User: The target is a helix-turn-helix domain-containing protein from Methylobacterium.

Target sequence: MGWPACDQRRHPVSGVPYAVLRERARAMRLEIGASLDAIAAELGVTTAAVSKWVSDLPEHAAIVEANHQARAERRRLYPVGTRPYVTKLIRAGIAPAERIRLAQEAAR

Starting minibinder: HMSKSEKISKIISNLQDIQKAINDFLRSIDEARAAMKAEGLDPDDFDDSGALEEAEDKVEDNLNEIIEYLKELQ

Folding the sequences together gives this model.
């Protein structure tokens, strides 16, 4: 009993086995392309742990690139600091072209 | 001697300057990645785990929240 196997560890707050958390992290990364920080926050673990758990997924590089492209597009279209306002416009059902126009007008 | 409101306005202005500087830096990274791809290089040697995207979200959300709270205090 000198040192328990790491696969027997449980999250100190939720009690969920880390092996289960690893499976959930991989599913979130693969199925919805969730960011490492979003996965870490959802599961209550560190970003480093999530990175270790998902880095061997065969689609990992493609997910990272798709996220970079999406963020670069957002930076081209929307002024800095407007994300909370744009979120309100999305909730109000405002069309994408109009959201961009309104955000650009608000930032001036 | 600055009033409380004047100090808050100064802090907001400084935070907005920081937001712009970070956004300009991130745009320069976007341009560098695009240039690397145009030359047939793999930009993932620069960002190997999505760490940049995570840092960006944390910083943007926190700065927006702080600025909003400061405006409410005025």
């Amino acid at each position: 009993m000198g040192w328990p196997a790491c696969d027997q560890r449980r999250h100190p707050v939720s009690g969920v086995p880390y092996a289960v958390l690893r499976e959930r992290a991989r599913a979130m990364r693969l199925e919805i392309g969730a960011s490492l920080d979003a996965i870490a926050a959802e599961l209550g673990v560190t970003t480093a742990a999530v990175s270790k758990w998902v880095s061997d997924l065969p689609e990992h590089a493609a997910i990272v690139e798709a996220n970079h492209q999406a963020r670069a597009e957002r930076r081209r279209l929307y002024p800095v600091g407007t994300r909370p306002y744009v979120t309100k416009l999305i909730r109000a059902g405002i069309a994408p072209a109009e959201r961009i126009r309104l955000a650009q007008e608000a930032a001036r | 001697h600055m009033s409380k409101s004047e100090k808050i306005s100064k802090i907001i202005s400084n935070l907005q300057d920081i937001q712009k500087a970070i956004n300009d830096f991130l745009r320069s990274i976007d341009e560098a990645r695009a240039a690397m791809k145009a030359e047939g290089l793999d930009p993932d040697d620069f960002d190997d785990s999505g760490a940049l995207e995570e840092a960006e979200d944390k910083v943007e959300d926190n700065l927006n929240e702080i600025i909003e709270y400061l405006k409410e205090l005025q």

Advisor: Every structure and outcome here is a computed prediction, and none is an experimental measurement.

User: What does Asp30Glu + Arg33Lys do to the binder?

Advisor: In the binder's first helix, Asp30 touches target Ala72 and forms a salt bridge with Arg75, while Arg33 pairs with target Glu65 and rests against His68. The variant is predicted to impair binding. It has no reliable placement on the target. Both charges are preserved, so side-chain reach or shape may matter, though either swap could be responsible.

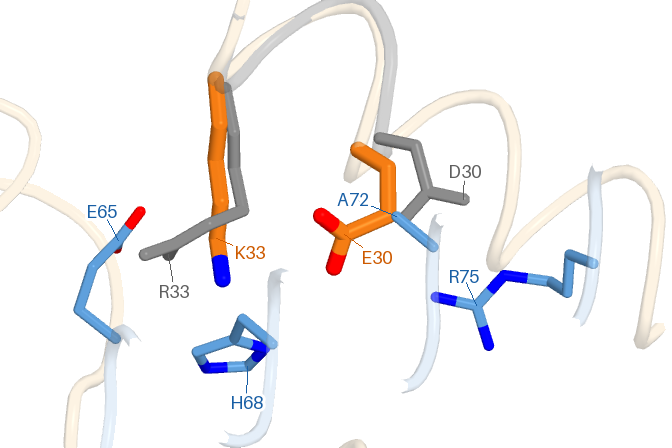
Asp30Glu + Arg33Lys is overlaid on the template's pose, with old side chains gray, new ones orange, and target Glu65, His68, Ala72 and Arg75 blue. Here and below, any dashes link polar atoms that lie close in one sampled model; the text follows the consensus of the predictions, so the two can differ.

User: What about Leu52Gln?

Advisor: Leu52, in the second helix, has no consistent target contact. The swap is predicted to impair binding and leaves the binder's position uncertain. The contacts don't explain this, although a polar glutamine might support the binder's own fold less well.

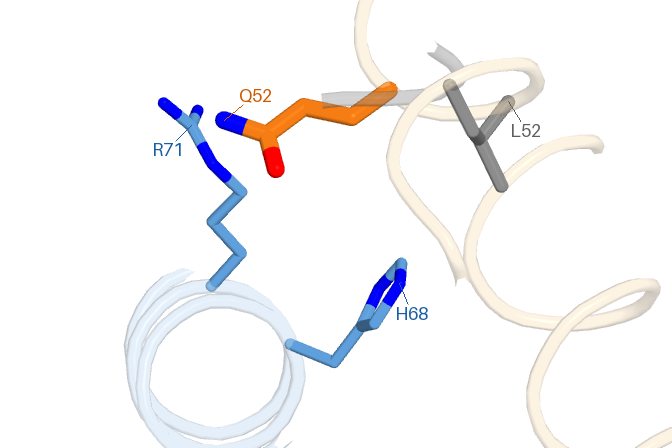
Leu52Gln is overlaid on the template's pose with target His68 and Arg71.

User: And Leu26Lys?

Advisor: Leu26, in the first helix, lies against target Arg75. Lysine here is predicted to impair binding. No dependable pose emerges, plausibly because the new positive charge repels that arginine.

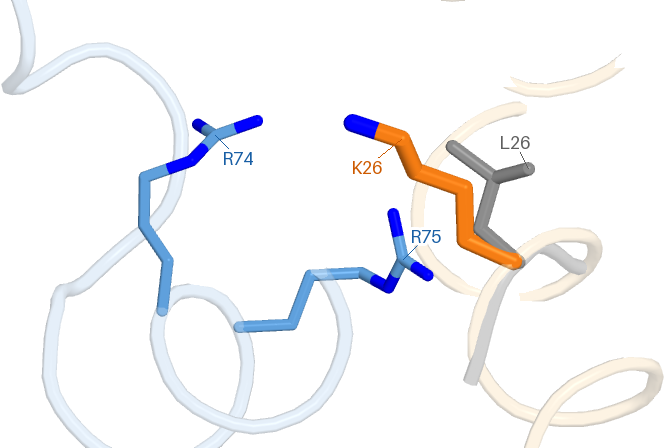
Leu26Lys is superimposed on the template's pose with target Arg74 and Arg75.

User: How does Arg33Lys + Asp48Lys + Glu53Asp fare?

Advisor: Arg33 contacts target Glu65 and His68, Asp48 in the binder's loop grazes target His60, and Glu53 in the second helix salt-bridges target Arg71. Together the swaps are predicted to improve binding, and this variant replaces the starting design as the template. Lys33 keeps only the His68 contact, Lys48 makes a backbone hydrogen bond to His60, and Asp53 rests on Arg71 with a backbone hydrogen bond. These bonds may outweigh the lost salt bridges, but no single swap can take the credit.

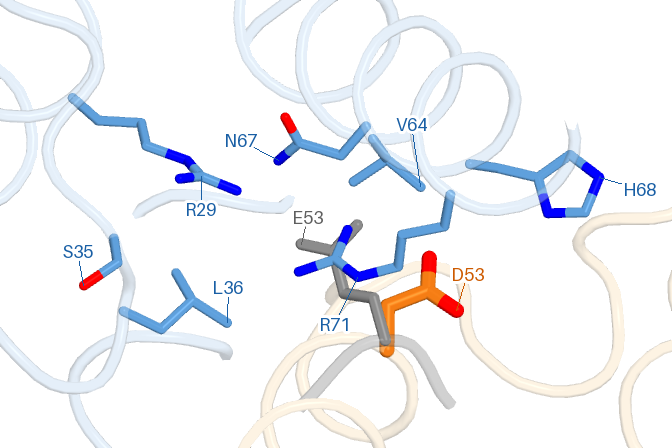
Glu53Asp is shown with target residues including Val64, Asn67, His68 and Arg71.

User: What happens with Asp30Met + Asp61Glu?

Advisor: Asp30 pairs with target Arg75, while Asp61 in the second helix only brushes target Arg83. This is predicted to impair binding severely. The binder has no trustworthy placement, perhaps because methionine cannot supply the negative charge facing Arg75.

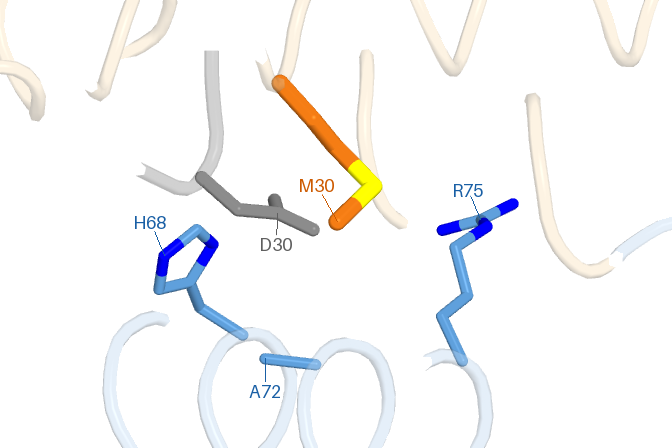
Asp30Met appears with target His68, Ala72 and Arg75.

User: And Lys20Ile + Asp47Gly?

Advisor: Lys20 in the first helix skims target Val80, and Asp47 in the loop skims target Val64. The pair is predicted to impair binding, with no clear pose. Such faint contacts explain little, though glycine could make the loop too flexible.

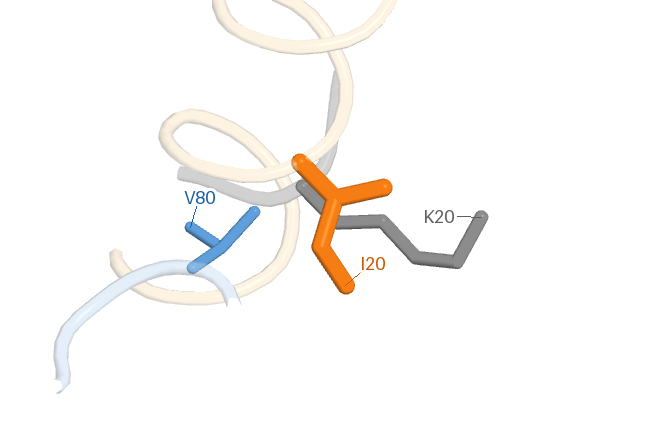
Lys20Ile is drawn with target Val80.

User: What about Asp30Leu + Ser49Asn + Glu56Asp?

Advisor: Asp30 and the second helix's Glu56 both salt-bridge target Arg75. Ser49 in the loop lightly touches target Arg29, Leu36, Ser51, His60 and Val64. The combination is predicted to impair binding greatly, and its placement is unresolved. Removing one acid and shortening the other may leave Arg75 poorly paired.

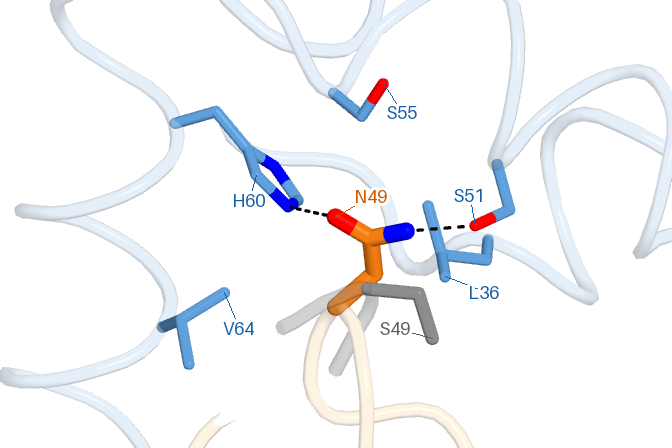
Ser49Asn is shown with target Leu36, Ser51, Ser55, His60 and Val64.

User: How about Arg27Ala + Asp30Asn + Asp47Asn?

Advisor: Arg27 in the first helix leans on target Arg75, Asp30 pairs with that same arginine, and Asp47 grazes target Val64. These swaps are predicted to impair binding sharply. No reliable pose results. Asparagine resembles aspartate in size but is neutral, which suggests that charge matters at binder position 30, although the accompanying swaps may contribute.

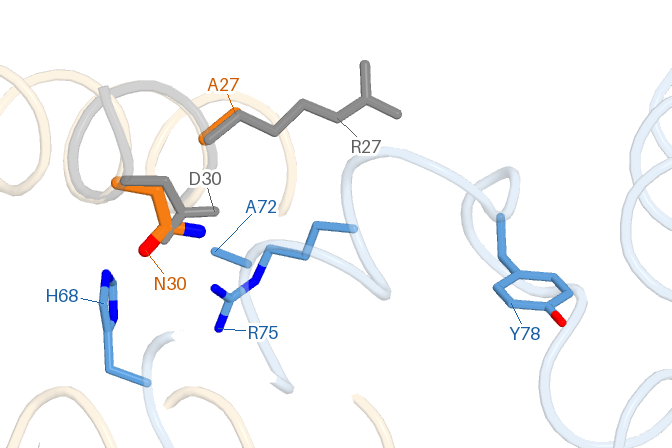
Arg27Ala + Asp30Asn is overlaid on the template's pose with target His68, Ala72, Arg75 and Tyr78.

User: What does Lys33Arg + Asp44Thr do?

Advisor: Lys33 touches target His68, and Asp44 in the loop sits near target Glu65, another negative charge. The variant is predicted to improve binding and becomes the template. The restored Arg33 bridges to Glu65 while still touching His68, and Thr44 nestles against target Ala61, Val64 and Glu65. Binder Pro43 also meets Glu65, and binder Asp30 gains a hydrogen bond to His68. Relieving repulsion and restoring a salt bridge probably both suit Glu65, though their effects cannot be separated.

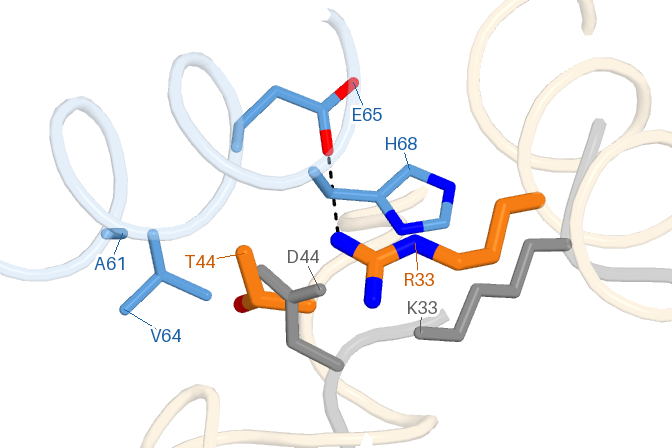
Lys33Arg + Asp44Thr appears with target Ala61, Val64, Glu65 and His68.

User: And Asp30Gly + Ser49Thr + Asp53Tyr?

Advisor: Asp30 engages target His68, Ala72 and Arg75, Ser49 makes only glancing contacts, and Asp53 hydrogen-bonds to target His68 and touches Arg71. The set is predicted to impair binding heavily, leaving no credible pose. Glycine removes a salt bridge and may loosen the helix, while tyrosine could crowd the interface.

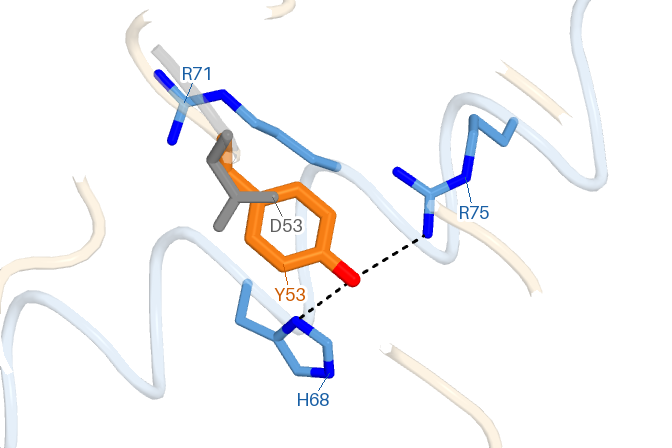
Asp53Tyr is drawn with target His68, Arg71 and Arg75.

User: What comes of Arg33Gln + Ser49Val?

Advisor: Arg33 pairs with target Glu65 and touches His68, while Ser49 just brushes the target. This pair is predicted to impair binding by a wide margin. Both new residues touch His68, but the salt bridge disappears, and binder Pro43 and Thr44 lose packing contacts. New contacts from binder Gln19 to target Val80 and binder Phe46 to target Val64 apparently cannot compensate. Since an earlier variant improves without this bridge, a shifted loop may be part of the cost.

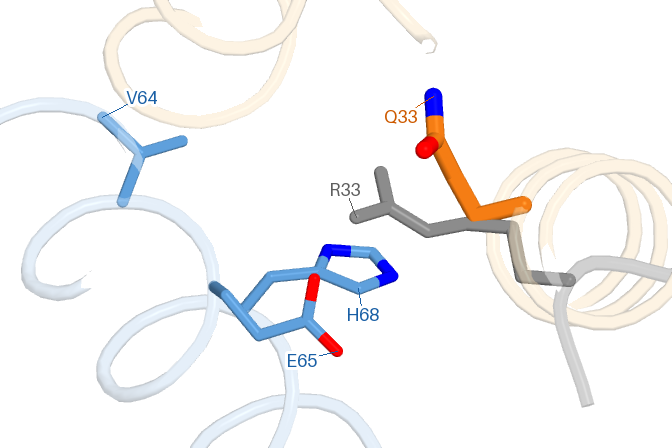
Arg33Gln is shown with target Val64, Glu65 and His68.

User: How does Ser49Leu + Glu54Ile compare?

Advisor: Ser49 is only loosely engaged, whereas Glu54 in the second helix lies against target Ser35 and Leu36 and hydrogen-bonds to the backbone of Leu36 and Asp37. The swaps are predicted to impair binding. Leu49 finds no lasting contact, Ile54 merely grazes target Arg71, and the loop loses its packing against target Glu65. Isoleucine's side chain cannot accept hydrogen bonds, a loss that may outweigh any relief from repulsion by Asp37.

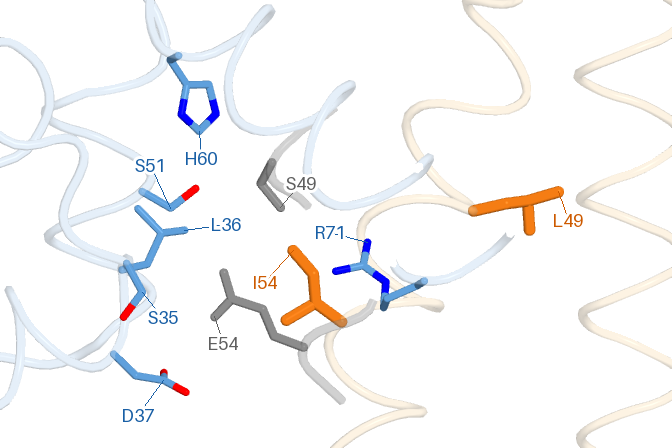
Ser49Leu + Glu54Ile appears with target Ser35, Leu36, Asp37, Ser51, His60 and Arg71.

User: What about Asp30Trp + Asp47Phe + Asp57Tyr?

Advisor: Asp30 pairs with target Arg75, Asp47 skims target Val64, and Asp57 in the second helix salt-bridges target Arg71, Arg74 and Arg83. Replacing them is predicted to impair binding drastically. The binder has no settled position, probably because bulky, neutral rings match this positive surface less well than small acids.

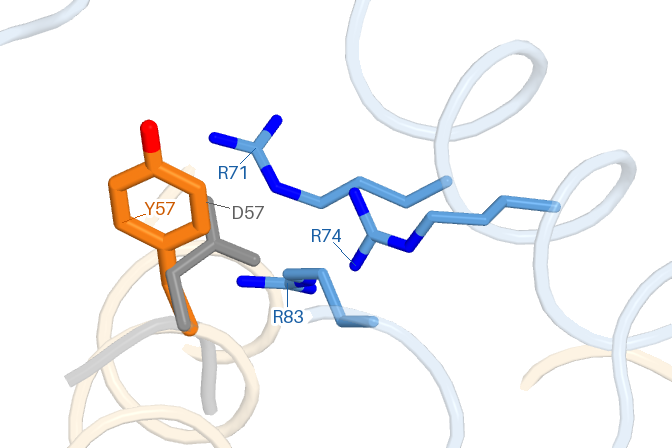
Asp57Tyr is superimposed on the template's pose with target Arg71, Arg74 and Arg83.

User: And Leu26Phe?

Advisor: Leu26 rests on target Arg75. Predicted binding is essentially unchanged, so the template keeps leucine. Phe26 makes the same contact, although binder Asp30 loses its hydrogen bond to target His68. Either nonpolar side chain seems able to lie against the arginine.

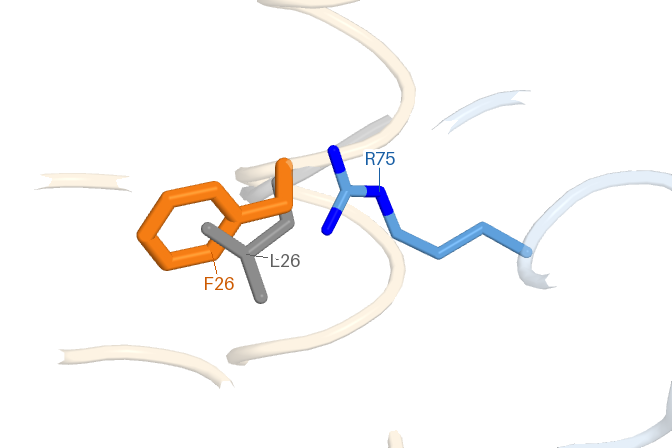
Leu26Phe is drawn with target Arg75.

User: What does Ser49Asp do?

Advisor: Ser49 lightly touches a target patch that includes Ser51 and His60. Binding is predicted to stay about the same, and serine remains in the template. Asp49 hydrogen-bonds to both residues, but the cost of drawing a charged group out of water may cancel that gain.

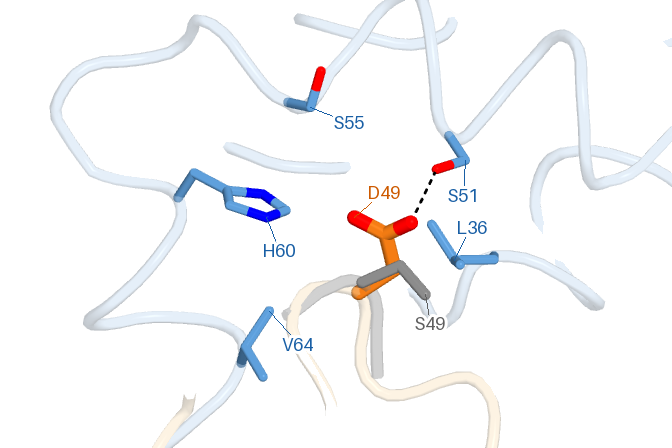
Ser49Asp is shown with target Leu36, Ser51, Ser55, His60 and Val64.

User: How about Thr44Phe + Gly50Trp + Glu60Thr?

Advisor: Thr44 sits against target Ala61, Val64 and Glu65, Gly50 in the loop grazes Val64, and Glu60 in the second helix pairs with target Arg83. The variant is predicted to impair binding strongly, and it cannot be placed reliably. Large rings may distort the loop, while threonine gives up the charge facing Arg83.

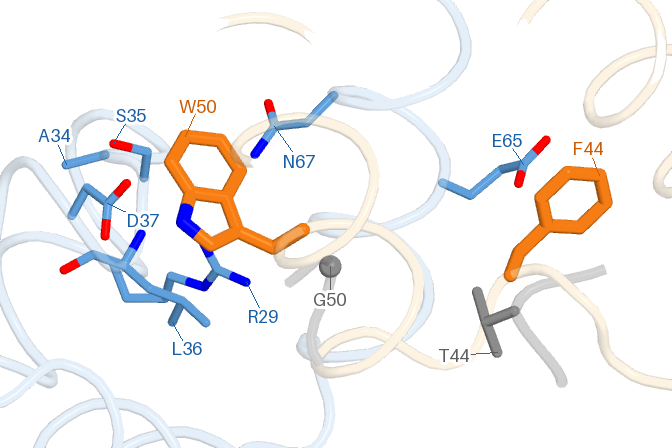
Thr44Phe + Gly50Trp is overlaid on the template's pose with target residues including Arg29, Leu36, Glu65 and Asn67.

User: And Ala51Leu?

Advisor: Ala51, at the start of the binder's second helix, makes no stable target contact. Leucine is predicted to improve binding greatly, making this the template. Binder Leu51 reaches target Ser51. Elsewhere, binder Gln19 meets target Val80, and binder Asp47 touches target Val64 and hydrogen-bonds to His68. Binder Asp30 and Asp53 give up their hydrogen bonds to His68, and Thr44 leaves Val64. The longer nonpolar side chain likely fills a gap and helps settle the neighbouring loop.

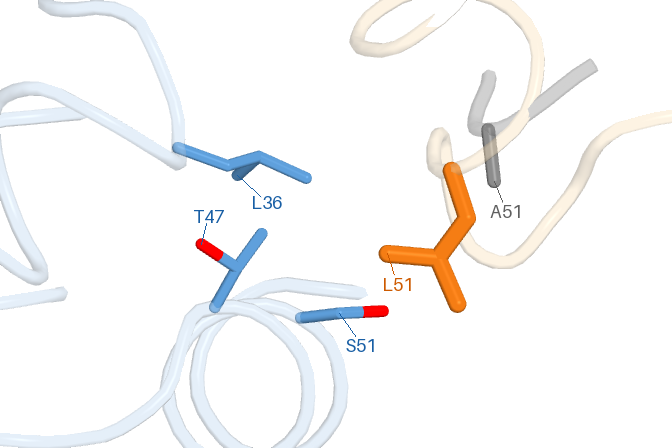
Ala51Leu appears with target Leu36, Thr47 and Ser51.

User: Which design is best overall?

Advisor: It carries Asp44Thr + Asp48Lys + Ala51Leu + Glu53Asp, with position 33 back at arginine. These swaps are predicted to improve binding greatly over the start, and the interface is modelled with confidence.

Final sequence: HMSKSEKISKIISNLQDIQKAINDFLRSIDEARAAMKAEGLDPTDFDKSGLLDEAEDKVEDNLNEIIEYLKELQ

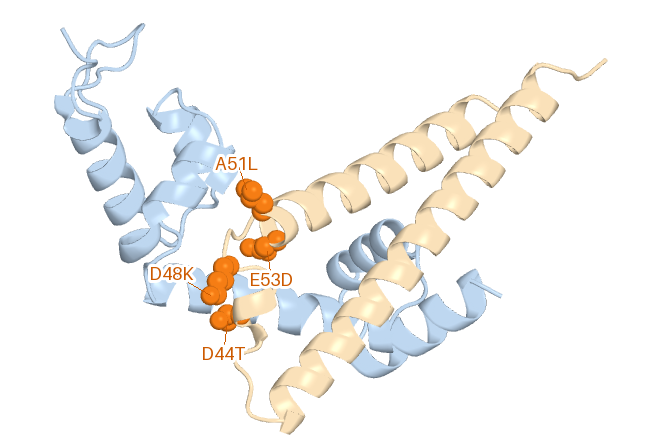
The whole final complex shows the target in pale blue and the binder in pale orange, with side chains that differ from the start as orange spheres.

User: What does this target want from a binder?

Advisor: The predictions favor acids facing the target's arginines: binder Asp30 at Arg75, and binder Asp53, Glu56, Asp57, Glu60 and Asp61 along Arg71, Arg74, Arg75 and Arg83. Every variant replacing Asp30 fares worse, though each includes other swaps. They also favor binder Glu54 against the backbone of target Leu36 and Asp37, and binder Arg33 with a small, neutral Thr44 near target Glu65.

Nonpolar side chains suit binder positions 26, 51 and 52. Leucine at 51 gives the clearest gain from a single swap, 26 accepts leucine or phenylalanine, and 52 prefers leucine to glutamine. The predictions argue against lysine at 26 and, on the less certain evidence of combined swaps, against nonpolar residues at 49, bulky rings in the loop, and removing the acids that face the arginines.